# Reshaping a minibinder against a HIT family protein

The target was a HIT family protein from a Candidatus Parcubacteria bacterium.

Target sequence: MNQNDNNKETHDQDNIEANCLFCKVLRSETPSTKVYEDDETLAFLNIFPHTRGHMLIIPKNHHENIYSTPVETWCRMNITAQKITIAMKNALSADGVNLLMNNESSAGQVIFHTHIHIIPRYNDFTEEKYTYAENETDELAKELKEVL

Starting binder sequence: SPPMSPEAREELEREMIERAIPLWRKIMAKKLEAGGEITEADVELGRDLIALALELVSVMDPRR

Modelled complex:
Amino acid sequence: MNQNDNNKETHDQDNIEANCLFCKVLRSETPSTKVYEDDETLAFLNIFPHTRGHMLIIPKNHHENIYSTPVETWCRMNITAQKITIAMKNALSADGVNLLMNNESSAGQVIFHTHIHIIPRYNDFTEEKYTYAENETDELAKELKEVL
Amino acid sequence: SPPMSPEAREELEREMIERAIPLWRKIMAKKLEAGGEITEADVELGRDLIALALELVSVMDPRR
């Protein structure tokens, strides 16, 4: 506690961020299709989407879940979520949009970096567990960026 | 809608893991073609991809 606790805490934080998938996405160490980015948040396509266009919104600073997320960061994430939701209506012709967040394992959280799922829904198309074709994510990101 | 049966949920989990593996293999194949080697970080990426795939199960069956 007394000696080098600051160094140990920094080292533990570095290990957490080094091993976190979404932190790796933020550092471009893992393939991702990024759609929107500002100083505090990133929105990118889920590579295992429910529906075509399913996106994840994350803070750039690592926070485990809503309980540890600063209120200002939470507010910034929701501003981004609104932008993304509108883009799904305008670019993807989504008929509706789900916003969903799981906090802790009991609620189904598996990646412990705070994130909001934004999931477009289509009335005449009920495909689940969508699979992107080659290069489809790049084209999709371009379409979304045009309205963002 | 009714909650997903335990059997249906298990099948979905298996399916999502099976989607993650080919993606990981594709990333590894590209790395090897570029002259790289599979590292411990690459093995961890495989686990991360499986975890992300399994999170879709929670999205589809939110009553867990």

All structures and binding effects described here were computed rather than measured.

## Around the target's Lys129 and histidines

Round 1 swapped the binder's glutamate 15 to lysine and alanine 53 to serine. For this variant, binding was expected to be far weaker than for the starting design, which served as the template, or best design so far. Glu15, on helix 1, had formed a salt bridge with the target's Lys129. Lys15 paired with target Glu128 instead, and binder Leu12 and Arg19 lost contacts with Lys129, suggesting charge repulsion. Ser53, on helix 2, also put a polar group against target Phe48, so either swap could have hurt.

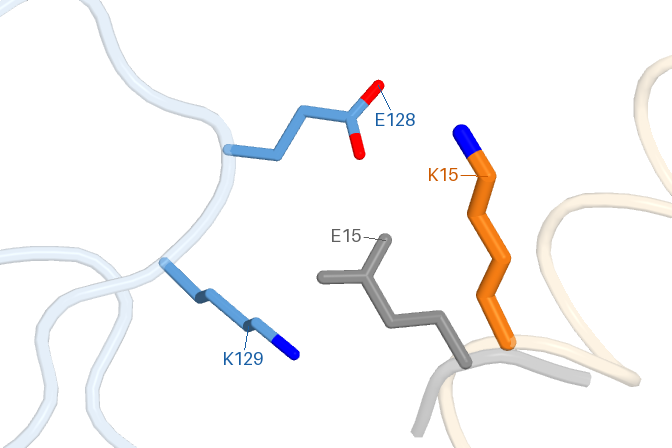
Glutamate 15 to lysine beside target Glu128 and Lys129, with the old side chain gray, the new one orange and target residues blue. In every panel, a dashed line is a polar contact in that particular model; a bond that most other predictions lack is treated as absent in the text.

Round 2 changed glutamate 55 to histidine, serine 58 to leucine and methionine 60 to leucine, all on helix 2. The variant was predicted to bind far worse and could not be placed reliably. Glu55 had hydrogen-bonded to the target's His115 and Val110 backbone, Ser58 had bonded to its Gly108 backbone, and Met60 had lain against its His50, Glu128 and Lys129. Disrupting those hydrogen bonds was a plausible cause.

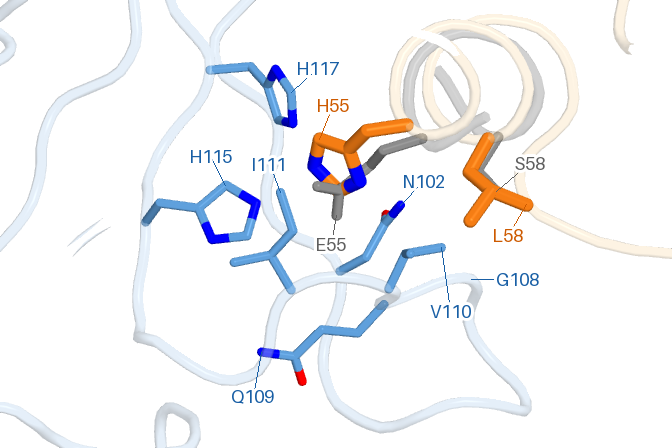
Glutamate 55 to histidine and serine 58 to leucine, near target Gly108, Val110 and His115.

In round 3, with glutamate 55 to aspartate and leucine 56 to methionine, the modelled association seemed to hold, and the template stayed. The shorter Asp55 left the target's Val110, touched its Ile111 and hydrogen-bonded to its His115 and His117. Met56 kept leucine's contacts with target Pro49 and His50, though not Lys129. Preserving the acid and its hydrophobic neighbour probably explained the tolerance.

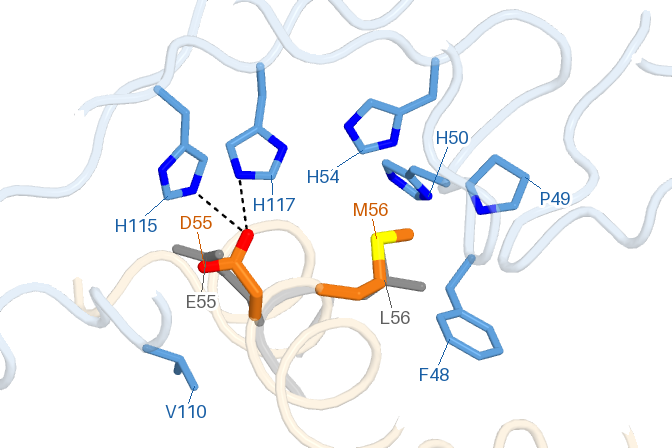
Glutamate 55 to aspartate and leucine 56 to methionine, near target Pro49, His50, His115 and His117.

Round 4 swapped lysine 26 to arginine and leucine 56 to asparagine. With both included, the binder was expected to track the template closely, and neither was kept. Lys26 had only grazed target Glu134, and Arg26 found no lasting partner. Asn56 traded leucine's packing for a hydrogen bond to target Asn46, which may have offset the loss.

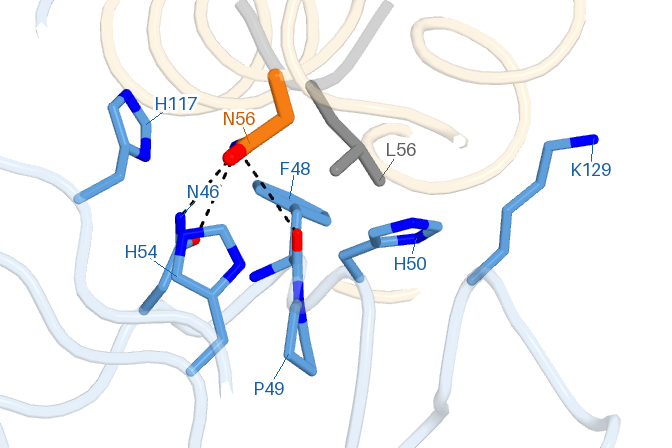
Leucine 56 to asparagine, near target Asn46, Pro49 and His50.

## The face around the target's Phe48

Round 5 changed alanine 51 to valine and alanine 53 to arginine. For this pair, expected binding was far weaker, with no dependable bound structure. Ala51 had brushed target Val110 and Ile111, while Ala53 had rested on target Phe48. A long, charged arginine may not have fitted where a methyl group met that ring, although valine's part was unresolved.

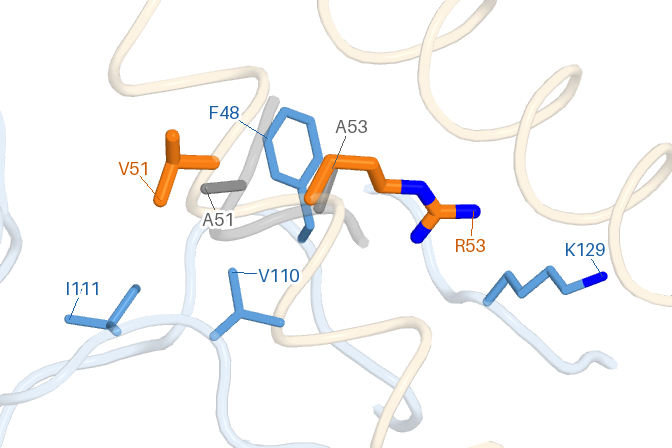
Alanine 53 to arginine and alanine 51 to valine, near target Phe48, Val110 and Ile111.

The round 6 variant, lysine 26 to proline with glutamate 55 to tyrosine, was predicted to bind far worse, and its position on the target was uncertain. Tyrosine put a bulky ring in place of the acid that had bonded to target His115. Lys26 had made little contact, but proline lacks the backbone hydrogen a helix needs and could have distorted helix 1.

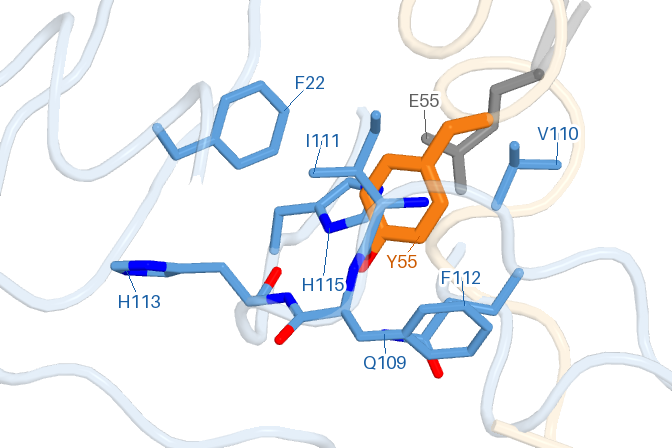
Glutamate 55 to tyrosine, overlaid on the template's pose near target Val110, Ile111 and His115.

In round 7, with leucine 23 to serine, aspartate 48 to asparagine and leucine 52 to histidine, the computed association seemed to deteriorate sharply. Ser23 gave up most of leucine's packing against target Ile47 and Phe48. Asn48 exchanged a salt bridge with the target's Lys24 for a hydrogen bond to its Asn19 backbone. His52 bonded to target Asn46 but still lay among target Leu21, Phe22, Ile47 and Phe48. Burying a polar group costs it contact with water, and the new bonds apparently did not repay these losses.

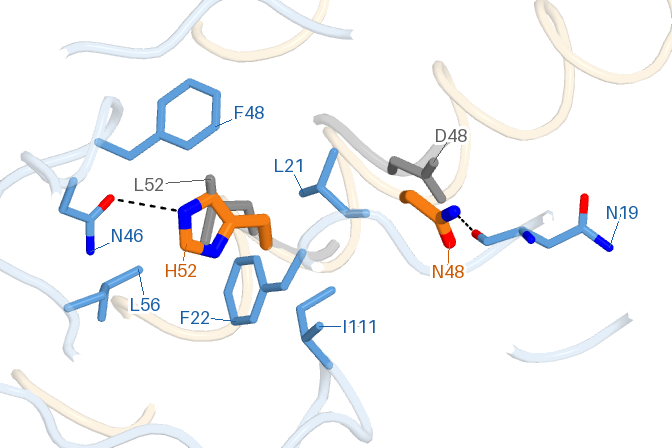
Leucine 52 to histidine and aspartate 48 to asparagine, near target Asn19, Leu21, Phe22, Asn46 and Phe48.

Round 8 swapped arginine 19 to histidine, aspartate 48 to leucine and alanine 53 to leucine. Carrying these, the binder was expected to underperform the template badly, and no trustworthy complex emerged. Arg19 had hydrogen-bonded to the target's Lys129 backbone and Thr131, perhaps beyond histidine's reach. Leu48 could not form a salt bridge with target Lys24, and Leu53 may have crowded target Phe48.

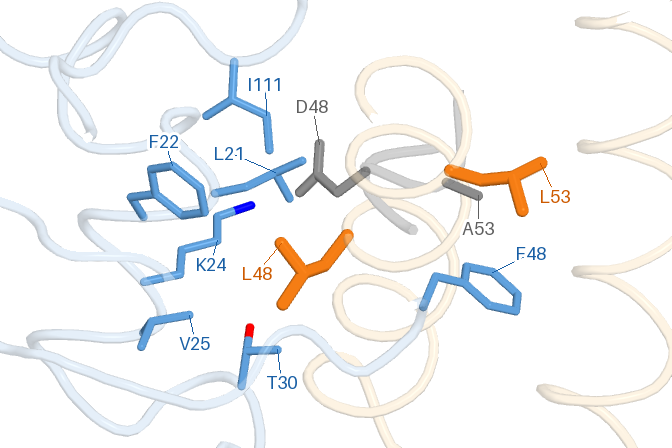
Aspartate 48 to leucine and alanine 53 to leucine, near target Leu21, Lys24 and Phe48.

## The target's His115, His117 and Gly108 loop

Round 9 changed isoleucine 27 to arginine and glutamate 55 to aspartate. For this variant, binding was expected to be stronger, and it became the template. Asp55 again hydrogen-bonded to target His115 and His117, whose ring nitrogens can donate hydrogens to a carboxylate. Arg27, on helix 1, lay against target Pro31 as isoleucine had. Asp55 had brought no net gain alongside Met56 in round 3, so the credit belonged to the pair.

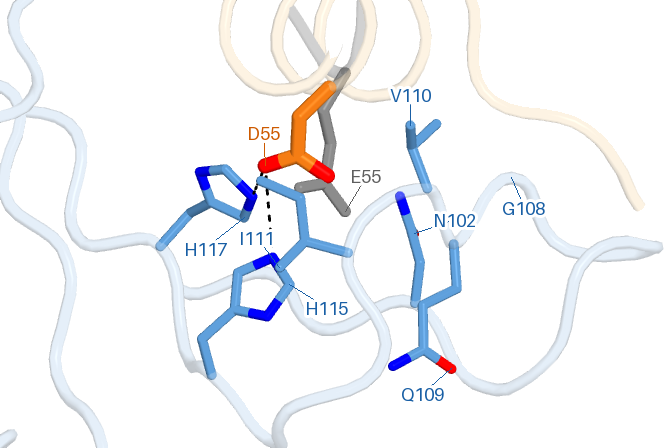
Glutamate 55 to aspartate, near target Val110, Ile111, His115 and His117.

The round 10 variant, arginine 19 to glutamine with aspartate 55 to asparagine, was predicted to bind worse than the new template. Gln19 lost the hydrogen bonds to target Lys129 and Thr131. Asn55 still touched target Ile111 but no longer bonded to the histidines. Since asparagine is about aspartate's size, those bonds probably depended on the carboxylate itself.

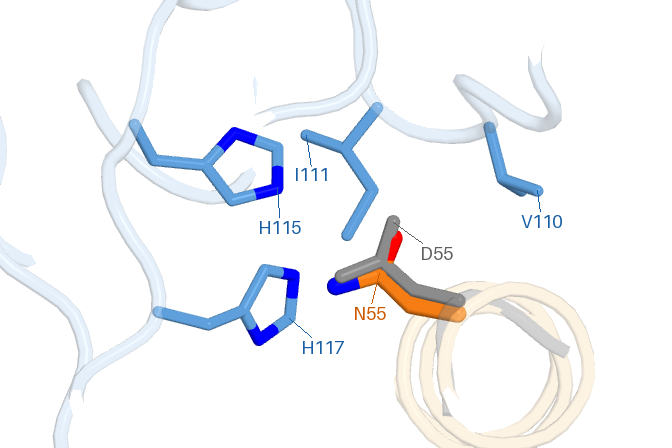
Aspartate 55 to asparagine, near target Ile111, His115 and His117.

In round 11, with serine 58 to asparagine and arginine 63 to proline, the predicted association seemed to improve, and both swaps entered the template. Asn58 preserved the hydrogen bond to the target's Gly108 backbone. In the binder's tail, Arg63 had lacked a steady partner, whereas Pro63 settled against target Ser106, Ala107 and Gly108. Its rigid ring may have steadied the tail, though neither swap was tested alone.

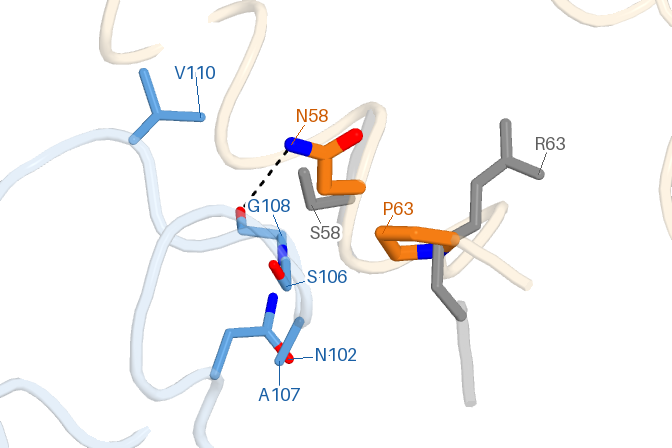
Serine 58 to asparagine and arginine 63 to proline, near target Ser106, Ala107 and Gly108.

Round 12 swapped leucine 49 to aspartate and leucine 54 to methionine. With these included, the binder was expected to match the template, which was retained. Asp49 still touched target Phe48, and Met54 lay more fully against target Val110. These helix 2 positions were perhaps peripheral enough to tolerate change.

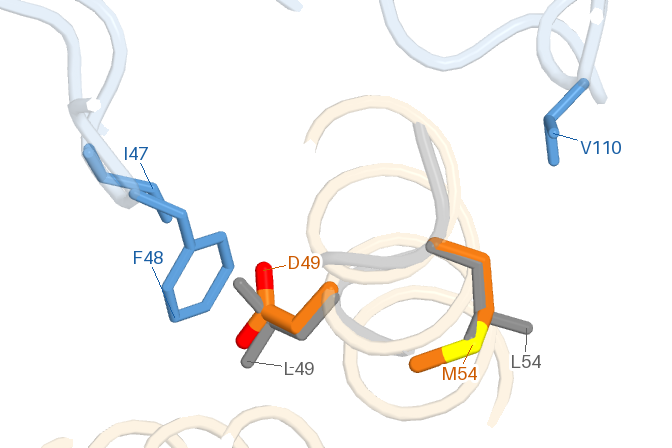
Leucine 49 to aspartate and leucine 54 to methionine, near target Ile47, Phe48 and Val110.

Round 13 changed arginine 27 to glutamine, leucine 49 to phenylalanine and aspartate 55 to lysine. For this combination, expected binding was far weaker, with no reliable placement. Charged lysine cannot accept hydrogen bonds from the target's histidines, making it a likely culprit, though the swaps facing target Pro31 and Phe48 could have contributed.

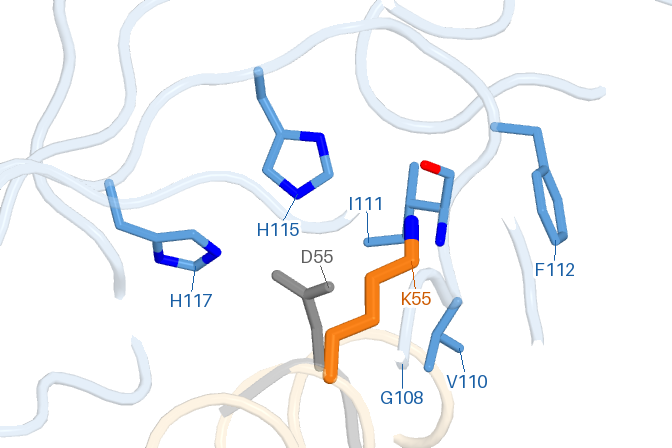
Aspartate 55 to lysine, overlaid on the template's pose near target Ile111, His115 and His117.

The round 14 variant, arginine 27 to isoleucine with asparagine 58 to tyrosine, was predicted to bind worse. Ile27 only skimmed target Pro31. Tyr58 leaned on target Gly108 and Val110 but lost the backbone hydrogen bond, suggesting that a short polar side chain suited this loop better.

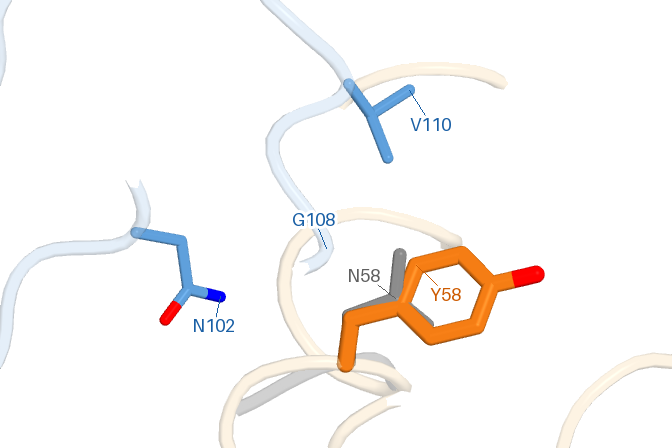
Asparagine 58 to tyrosine, near target Asn102, Gly108 and Val110.

## Helix 1 and the margins of the interface

In round 15, with arginine 19 to tyrosine, leucine 54 to phenylalanine and methionine 60 to alanine, the modelled association seemed to deteriorate greatly. Tyr19 touched target Phe48 and Thr131 without arginine's hydrogen bonds, Ala60 scarcely reached target His50 and Glu128, and Phe54 remained marginal. Binder Leu12 and Glu15 also lost interactions with target Lys129, so the whole cluster around that lysine appeared to loosen.

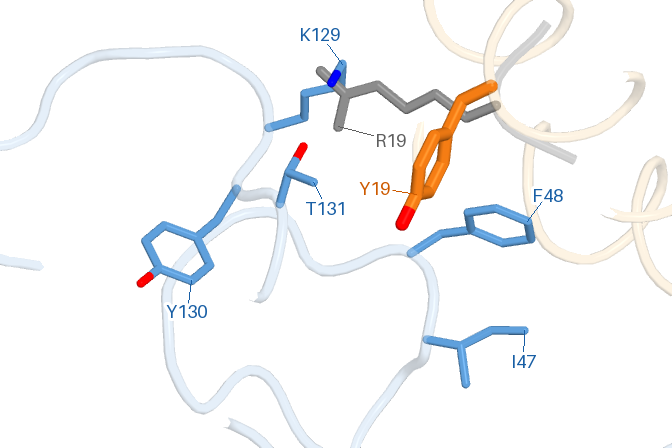
Arginine 19 to tyrosine, near target Phe48, Lys129 and Thr131.

Round 16 swapped glutamate 15 to alanine and arginine 27 to alanine. As long as these were included, the binder was expected to underperform the template. Neither alanine made lasting contact, which removed the salt bridge to target Lys129 and the packing against target Pro31. As in round 1, binder Arg19 also lost its bond to the Lys129 backbone, hinting that Glu15 helped organize its neighbours.

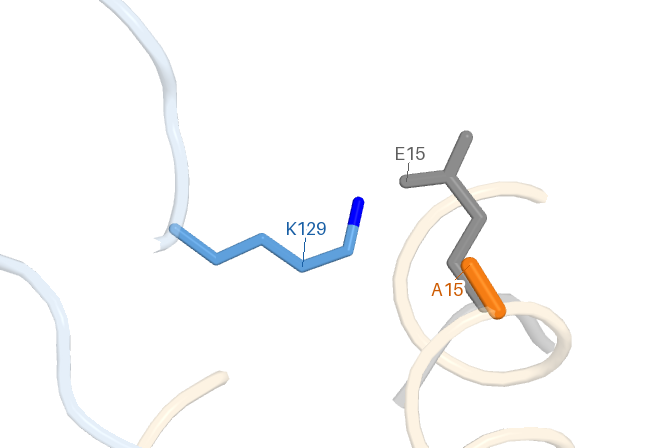
Glutamate 15 to alanine, beside target Lys129.

Round 17 changed proline 22 to arginine, alanine 41 to glutamate and arginine 47 to lysine. For this variant, binding was expected to be stronger, and all three were kept. None of these positions touched the target steadily before or after, so contacts did not explain the gain. Removing a proline may have stabilized helix 1, but that remained conjecture.

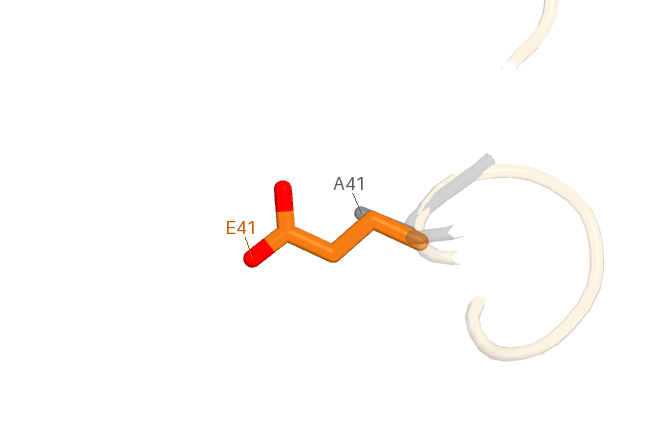
Alanine 41 to glutamate, with no target residue close enough to be drawn.

## The whole interface

The round 17 design was the best overall, predicted to bind far better than the start and with a confidently modelled interface. It carried Arg27 and Asp55 from round 9, Asn58 and Pro63 from round 11, and Arg22, Glu41 and Lys47 from round 17.

Final binder sequence: SPPMSPEAREELEREMIERAIRLWRKRMAKKLEAGGEITEEDVELGKDLIALALDLVNVMDPPR

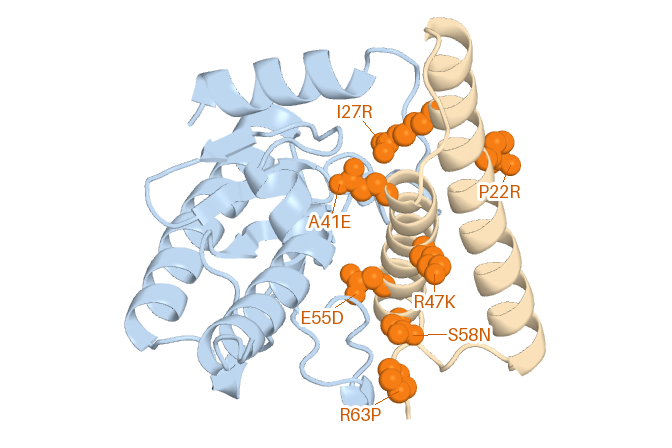
The final complex, with the target pale blue, the binder pale orange and side chains that differ from the start as orange spheres.

Because swaps always came in groups, each positional preference was an inference. The predictions favored hydrophobic binder residues around target Phe48, notably Leu23, Leu52 and a small Ala53. They favored an acid at 55 facing the target's histidines, Asp48 opposite its Lys24, and Glu15, Arg19 and Met60 around its Lys129. A short hydrogen-bonding residue at 58 and proline at 63 suited the target's Gly108 loop, while arginine at 27 suited its Pro31. Binder positions 49, 54 and 56 allowed some variation.

The predictions disfavored designs that removed the acids at 15, 48 or 55, replaced Arg19, enlarged Ala53, made positions 23 and 52 polar, put a bulky residue at 58 or introduced proline at 26 within helix 1.